The target is a dihydroneopterin aldolase/epimerase domain-containing protein from a Rhodospirillaceae bacterium.

Target sequence: MFIISKEKKLNATVELTDLQLNVCIGEHSAAEISPEIHVLDLVLTVDPILVCTETDTMSDVFDYDPVLDFIYDSIKGKRYETQECLLTLIVRRCAQFGEIIQIDVSIRKESKGEAKGKLGVRLVLNEEDLNNFRDIPN

Starting minibinder: GPPVRRARSWREVREAAREEYLERGRKELIVLIRVKSGRIRPARAVFEEGKNLIKTIVQAVREVIRRDAQ

The two are predicted to dock like this:
């Protein structure tokens, strides 16, 4: 049925949730010795053919290892003043992959002591938004 | 020769691959993209059984973009 197939969209995601990051973000006083854990949630909407597969091979799926490698390279031995800066770097890397249709990414800080809650940033980019970060010029 | 499609976005790149390979049975596709230098460059994809069509066309386009960035 033409109307049914035109209106039905498959949702396919690759998700990296609760990824703990050992990274320094924010001010670094000499009094702050205890590490704070930052948690990344990254949900990538991808072409459904990469998730609804018939074969058990890596050649049929979205290979997220380069994204993970970039994330770890971005934090290893590095410092950031803001969560927004790191989040933006991750978005720019993900945007290089034409398989990715939408990005929903967040970084939050697991505060020492319960009084502060969990401070974080989240960015949701649809396909149109991603064009601002991509390397195919219009 | 193979079909030639102009694409102005990653969406159009993926759509061209689906249309030419899945709907029309073509085994090869050339996608024309405008790179940052301003030139229009061809990205050639050969679709093979056992290789994902989306990864194939995306990798071809990424290679063209990479070469243009030097």
């Amino acid at each position: 049925m033409f109307i049914i197939s035109k209106e039905k969209k498959l949702n396919a995601t690759v998700e990296l949730t609760d990824l703990q990051l050992n990274v320094c973000i924010g001010e670094h006083s000499a009094a702050e010795i205890s590490p704070e854990i930052h948690v990344l949630d990254l949900v990538l909407t991808v072409d459904p053919i990469l998730v609804c597969t018939e074969t058990d091979t890596m050649s049929d799926v979205f290979d997220y290892d380069p994204v993970l490698d970039f994330i770890y390279d971005s934090i290893k031995g590095k410092r950031y003043e803001t969560q927004e800066c790191l989040l933006t770097l991750i978005v720019r890397r993900c945007a290089q992959f034409g398989e990715i249709i939408q990005i929903d990414v967040s970084i939050r800080k697991e505060s020492k002591g319960e009084a502060k809650g969990k401070l974080g940033v989240r960015l949701v980019l649809n396909e149109e938004d991603l064009n601002n970060f991509r390397d195919i010029p219009n | 020769g193979p079909p030639v499609r102009r694409a102005r976005s990653w969406r159009e790149v993926r759509e061209a691959a689906r249309e030419e390979y899945l709907e029309r049975g073509r085994k090869e596709l050339i996608v024309l993209i405008r790179v940052k230098s301003g030139r229009i460059r061809p990205a050639r994809a050969v679709f093979e059984e056992g290789k994902n069509l989306i990864k194939t066309i995306v990798q071809a386009v990424r290679e063209v973009i990479r070469r243009d960035a030097q």

Every structure and binding outcome here is computed, and none has been measured.

The first design examines two binder mutations, Arg14 to Asn and Glu49 to Pro. Predicted binding is greatly diminished, and the binder has no reliable placement. Arg14, on the first helix, originally hydrogen-bonds to the target's Gly98 backbone and forms a salt bridge with its Glu127, while Glu49 sits in a loop without steady contact. Either losing the arginine or stiffening the loop could be responsible. The starting sequence remains the template, the best design so far.

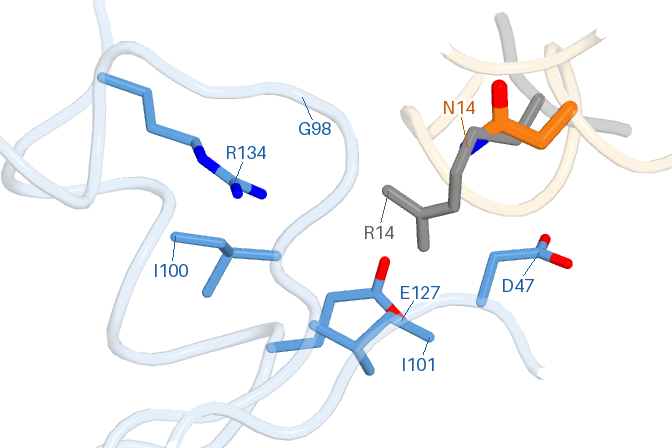
Arg14 (gray) to Asn (orange), overlaid on the template pose, with target residues including Gly98, Glu127 and Arg134 in blue. Throughout, dashed lines are the polar contacts of just the one model drawn; a bond that most other predictions lack is treated as absent in the text.

Arg8 to Pro with Arg34 to Gln is predicted to leave the binder far less able to bind. Both arginines, in a loop and the second strand respectively, only graze the target's tail around Pro137 and Asn138. No dependable complex emerges, and such light contacts don't explain the loss.

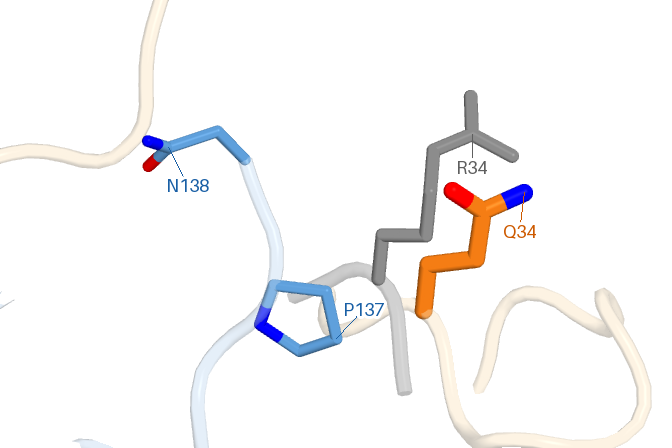
Arg34 to Gln, overlaid on the template pose, beside target Pro137 and Asn138.

Carrying Arg14 to Ser and Gly50 to Arg, the design is expected to be a much weaker binder than the template. Its position on the target is uncertain. Serine gives up the salt bridge to target Glu127, while a bulky arginine replaces a flexible loop glycine beside target Ser59 and Asp60. The effects can't be separated.

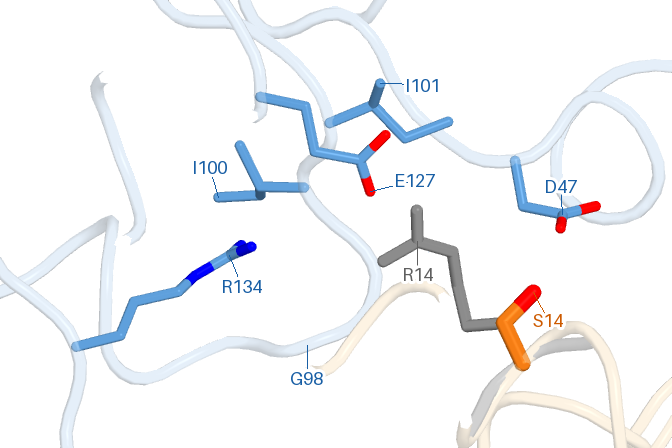
Arg14 to Ser, overlaid on the template pose, near target Gly98, Glu127 and Arg134.

According to the prediction, the design with Lys36 to Gln and Val58 to Tyr binds far worse than the template, with no clear docking position. Loop residue Lys36 hardly meets the target, but Val58, on the second helix, rests against target Gly98 and Glu99. A tyrosine ring may be too large there.

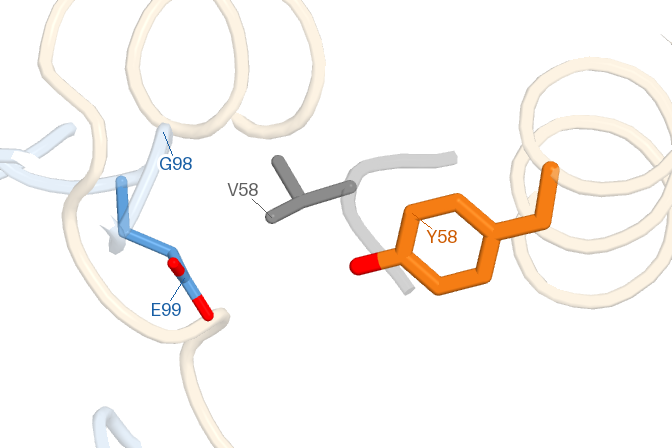
Val58 to Tyr, overlaid on the template pose, with target Gly98 and Glu99.

With Val13 to Ile and Leu53 to Pro, the binder's modelled hold on the target is much stronger, and this becomes the template. Position 13 still just brushes target Ile136, and proline lies against target Ile49 as leucine did. Elsewhere, binder Leu22 gains contact with Ile49 as Ile54 loses it, and binder Asn52 now meets target Leu50 and bonds backbone to backbone with Ser59. Proline suits the start of a helix and may steady the preceding loop, though neither mutation is tested alone.

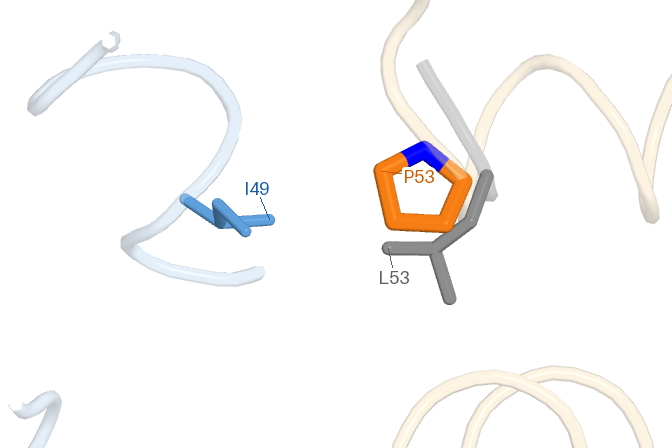
Leu53 to Pro next to target Ile49.

If Arg14 to Glu is made alone, affinity is predicted to decrease sharply, leaving no trustworthy bound arrangement. The arginine bonds to target Gly98, leans on Ile101 and pairs with Glu127. Reversing its charge probably turns that last attraction into repulsion, and glutamate cannot donate a hydrogen bond to a backbone carbonyl.

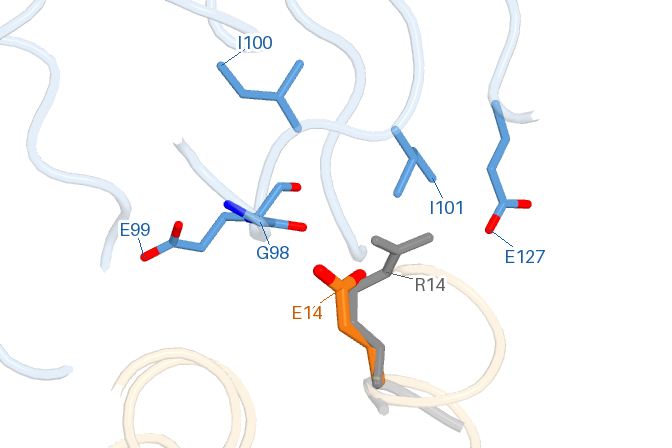
Arg14 to Glu among target Gly98, Ile101 and Glu127.

Here Tyr21 to Phe and Leu22 to Ile are examined, both on the first helix. Predicted binding is essentially unaffected, so the template stays. Neither ring at position 21 makes steady contact. Ile22 touches target Ile49 more lightly than leucine does, while binder Ile54 trades target Leu50 for Ile49, so the small shifts may cancel.

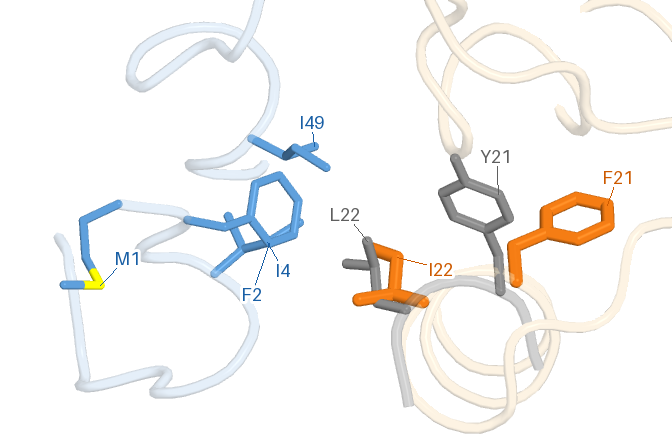
Leu22 to Ile and Tyr21 to Phe, with target Phe2, Ile4 and Ile49.

Arg14 to Asn, by itself, is predicted to leave the binder better able to bind, and it is carried forward. Asparagine keeps the hydrogen bond to target Gly98. It gives up contact with Ile101 and the Glu127 salt bridge, but also removes a positive charge near target Arg134. Binder Ser9 now bonds to target Glu127 and Pro137, and binder Arg6 to the backbone of target Asn138. A compact, neutral donor seems to let this end settle. The first design's loss may therefore stem from Pro49, although the template differed too.

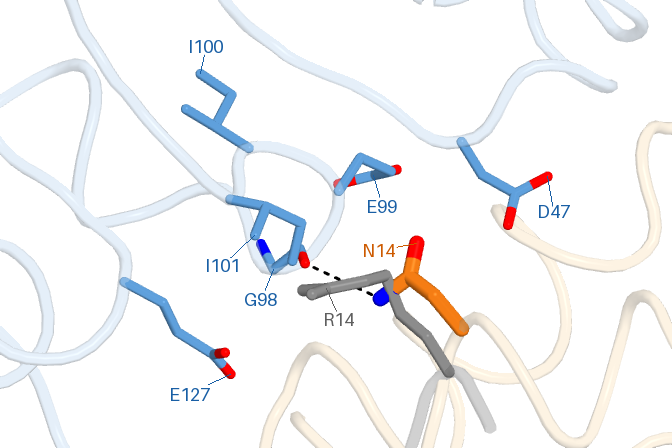
Arg14 to Asn with target Gly98, Ile101 and Glu127.

Carrying Glu23 to Asp and Gly50 to Asn, the design is expected to bind about as well as the template, which is retained. Position 23 loses a faint contact with target Lys6. Position 50 hydrogen-bonds to target Thr57 and Ser59 through its backbone both before and after, perhaps because asparagine can adopt some of glycine's unusual turn shapes.

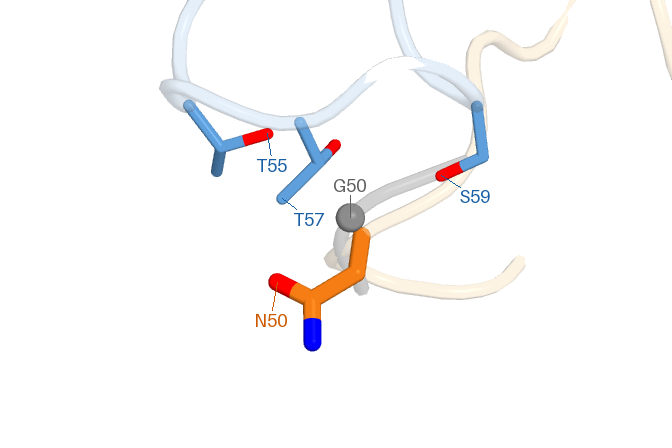
Gly50 to Asn beside target Thr55, Thr57 and Ser59.

According to the prediction, combining Asn14 to Tyr with Asn52 to Ser makes binding far worse, and the complex is poorly defined. Asn52 anchors the binder's loop, touching target Leu50 and hydrogen-bonding with Ile49, Ser59 and Asp60. Serine may be too short to sustain that network, and tyrosine may crowd the site at target Gly98.

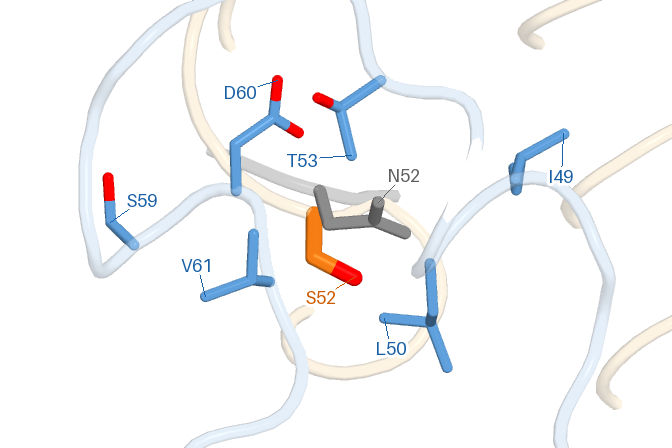
Asn52 to Ser, overlaid on the template pose, amid target Ile49, Leu50, Ser59 and Asp60.

In the design with Ile54 to Val and Gln59 to Arg, the computed hold on the target is stronger, and both mutations join the template. Valine keeps isoleucine's contacts with target Asp47, Ile49 and Leu50, while position 59, on the same helix, has no steady partner either way. Binder Tyr21 and Asn52 gain packing against Ile49, and binder Lys55 bonds to the backbone of target Ser59. The smaller side chain may allow closer seating, or the added positive charge may suit this acidic surface.

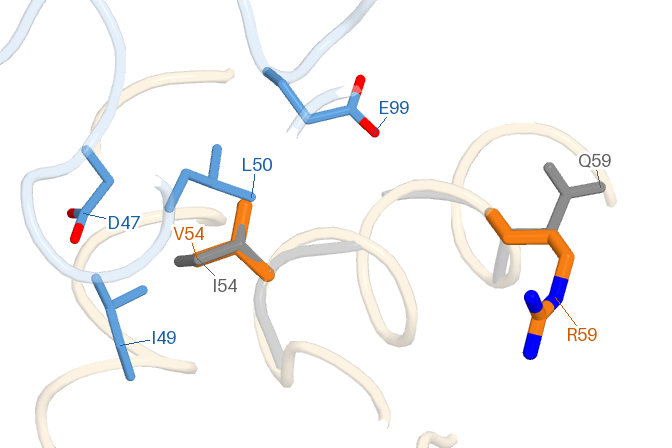
Ile54 to Val and Gln59 to Arg, with target Asp47, Ile49, Leu50 and Glu99.

With Glu19 to Leu and Gly50 to Pro, affinity is expected to fall steeply, and no convincing placement remains. Glu19 has no lasting target contact, whereas the Gly50 backbone bonds to target Thr57 and Ser59. Unlike the tolerated asparagine, proline lacks a backbone NH and restricts the turn, making it the likelier cause.

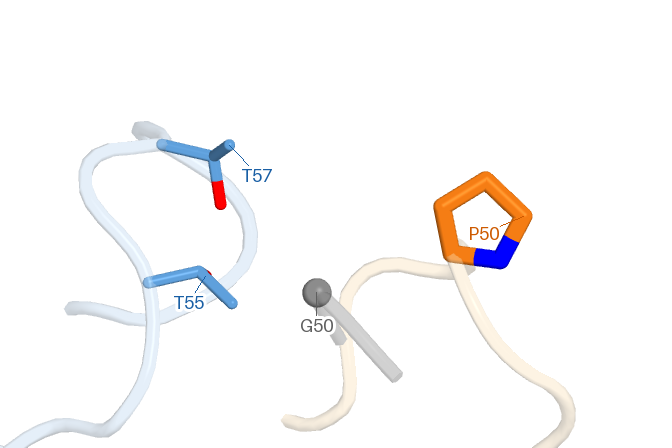
Gly50 to Pro, overlaid on the template pose, near target Thr55 and Thr57.

This design examines Glu15 to Asp and Arg24 to Tyr on the first helix. Modelled binding is about the same, and neither is kept. Glu15 skims target Asp47, and aspartate puts its negative charge close to that residue, apparently at little net cost. Position 24 has no steady partner before or after.

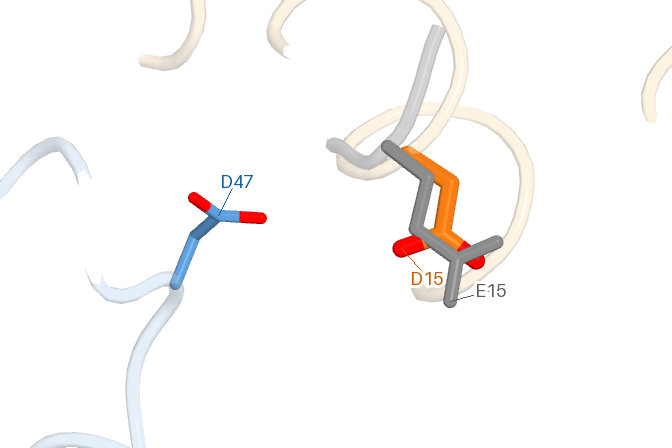
Glu15 to Asp near target Asp47.

Arg18 to Ile with Glu19 to Asp is predicted to leave the binder much less able to bind, with its position unresolved. From the first helix, Arg18 lies against target Asp47 and Ile49 and forms a salt bridge with the aspartate. Isoleucine offers nonpolar surface but no charge. Since Glu19 holds on to nothing on the target, losing the arginine probably matters more.

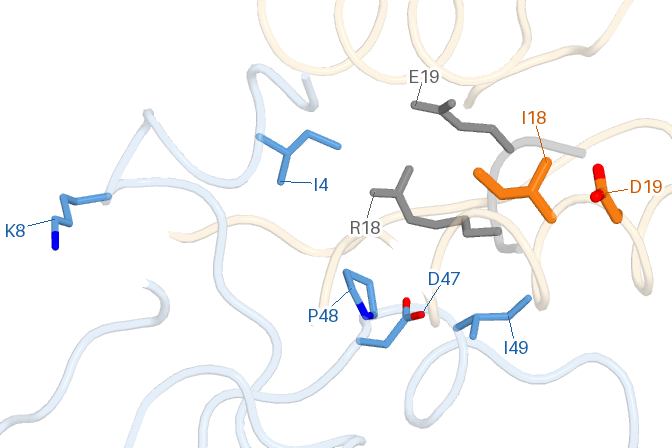
Arg18 to Ile and Glu19 to Asp, with target Asp47, Pro48 and Ile49.

Carrying Arg11 to Glu and Lys55 to Pro, the design is computed to be a far weaker binder, with no settled fit. Arg11 touches target Ile101 and pairs with Glu127, which glutamate should repel. Lys55 runs along target Leu50 and Glu99 and bonds to the backbone of Met58, Ser59 and Val61. Proline has neither that reach nor the amino group, so either mutation could suffice.

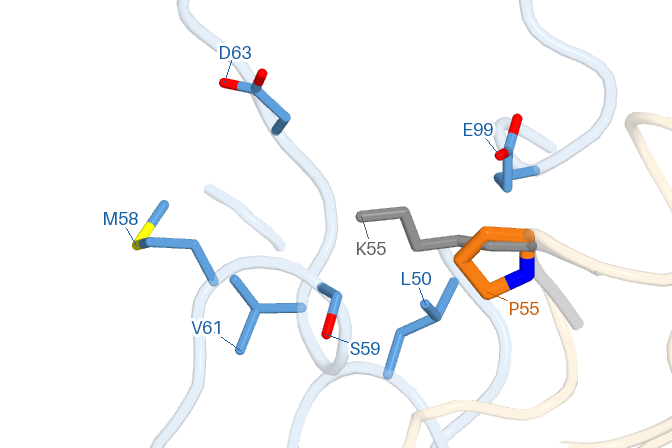
Lys55 to Pro, overlaid on the template pose, with target Met58, Ser59, Val61 and Glu99.

According to the prediction, the design with Ala7 to Gly and Pro53 to Asp binds much worse than the template and cannot be placed reliably. Ala7 only skirts the target's tail, while Pro53 rests on target Ile49. Aspartate may fit poorly against a nonpolar side chain that accepts leucine and proline, and glycine may loosen the binder's loop.

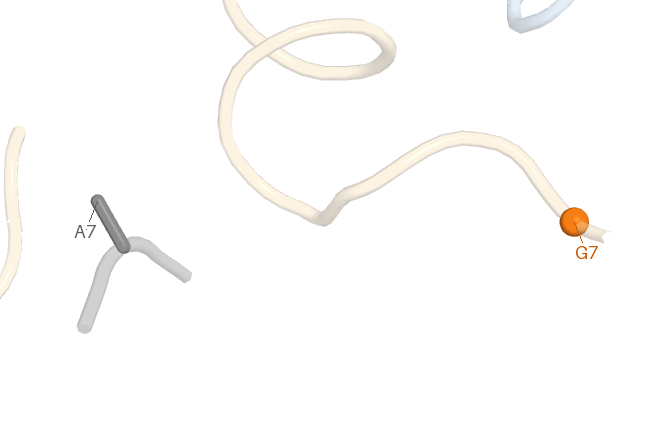
Ala7 to Gly, overlaid on the template pose, with no target residue close enough to show.

With Asn14 to Arg and Glu23 to Leu, the binder's predicted hold is far weaker. Arginine keeps the bond to target Gly98 and adds salt bridges to Asp47 and Glu127, but again approaches target Arg134. Meanwhile, binder Ser9 loses its bond to Glu127, and binder Arg11 loses packing against Ile101 and Glu127. Position 23 stays unengaged, so the arginine probably costs its neighbors more than its salt bridges return, consistent with the earlier gain from asparagine.

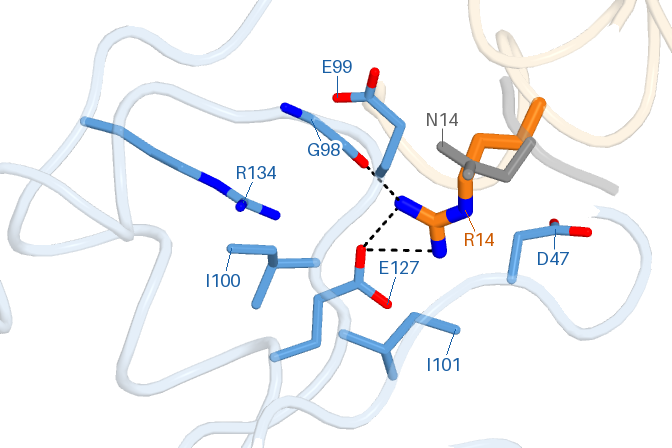
Asn14 to Arg among target Asp47, Gly98, Glu127 and Arg134.

Given Glu19 to Phe and Tyr21 to Lys, affinity is expected to drop greatly, and the bound arrangement is uncertain. Glu19 lacks steady contact, but Tyr21 now sits against target Ile49 and Glu54 and hydrogen-bonds to the latter. Lysine may not replace the ring's packing, though an exposed phenylalanine could also contribute.

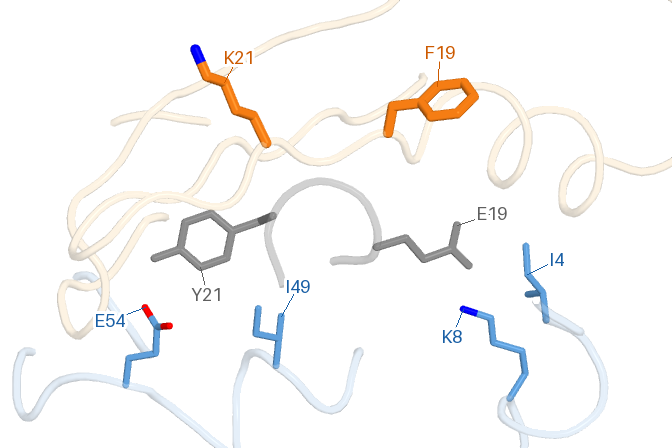
Tyr21 to Lys and Glu19 to Phe, overlaid on the template pose, with target Ile49 and Glu54.

The best design overall carries Val13 to Ile, Arg14 to Asn, Leu53 to Pro, Ile54 to Val and Gln59 to Arg. It is predicted to bind far better than the start, through a confidently modelled interface.

Final sequence: GPPVRRARSWREINEAAREEYLERGRKELIVLIRVKSGRIRPARAVFEEGKNPVKTIVRAVREVIRRDAQ

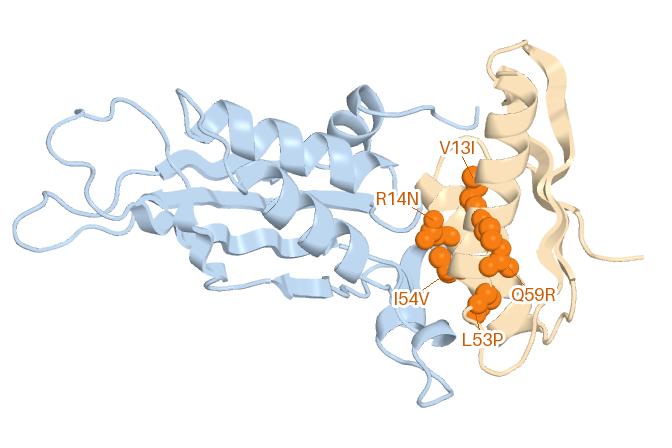
The final complex, with the target pale blue, the binder pale orange and the mutated side chains as orange spheres.

For this target, the predictions favor a binder that covers its nonpolar Ile49 and Leu50, here using Tyr21, Leu22, Pro53 and Val54. On the binder's first helix, they favor arginines at 11 and 18 to pair with target Glu127 and Asp47, and a compact, neutral hydrogen-bond donor at 14 for target Gly98. Binder Trp10 and a small Val58 also pack around that glycine, while Arg6, Ser9 and Arg34 hold the target's tail. The target loop from Thr57 to Val61 is best met by glycine or asparagine at 50, asparagine at 52 and lysine at 55.

The predictions disfavor glutamate or arginine at binder position 14. Less certainly, since the mutations come in pairs, they also argue against proline at 50 or 55, acids at 11 or 53, a bulky ring at 58, and giving up the charge at 18 or the ring at 21.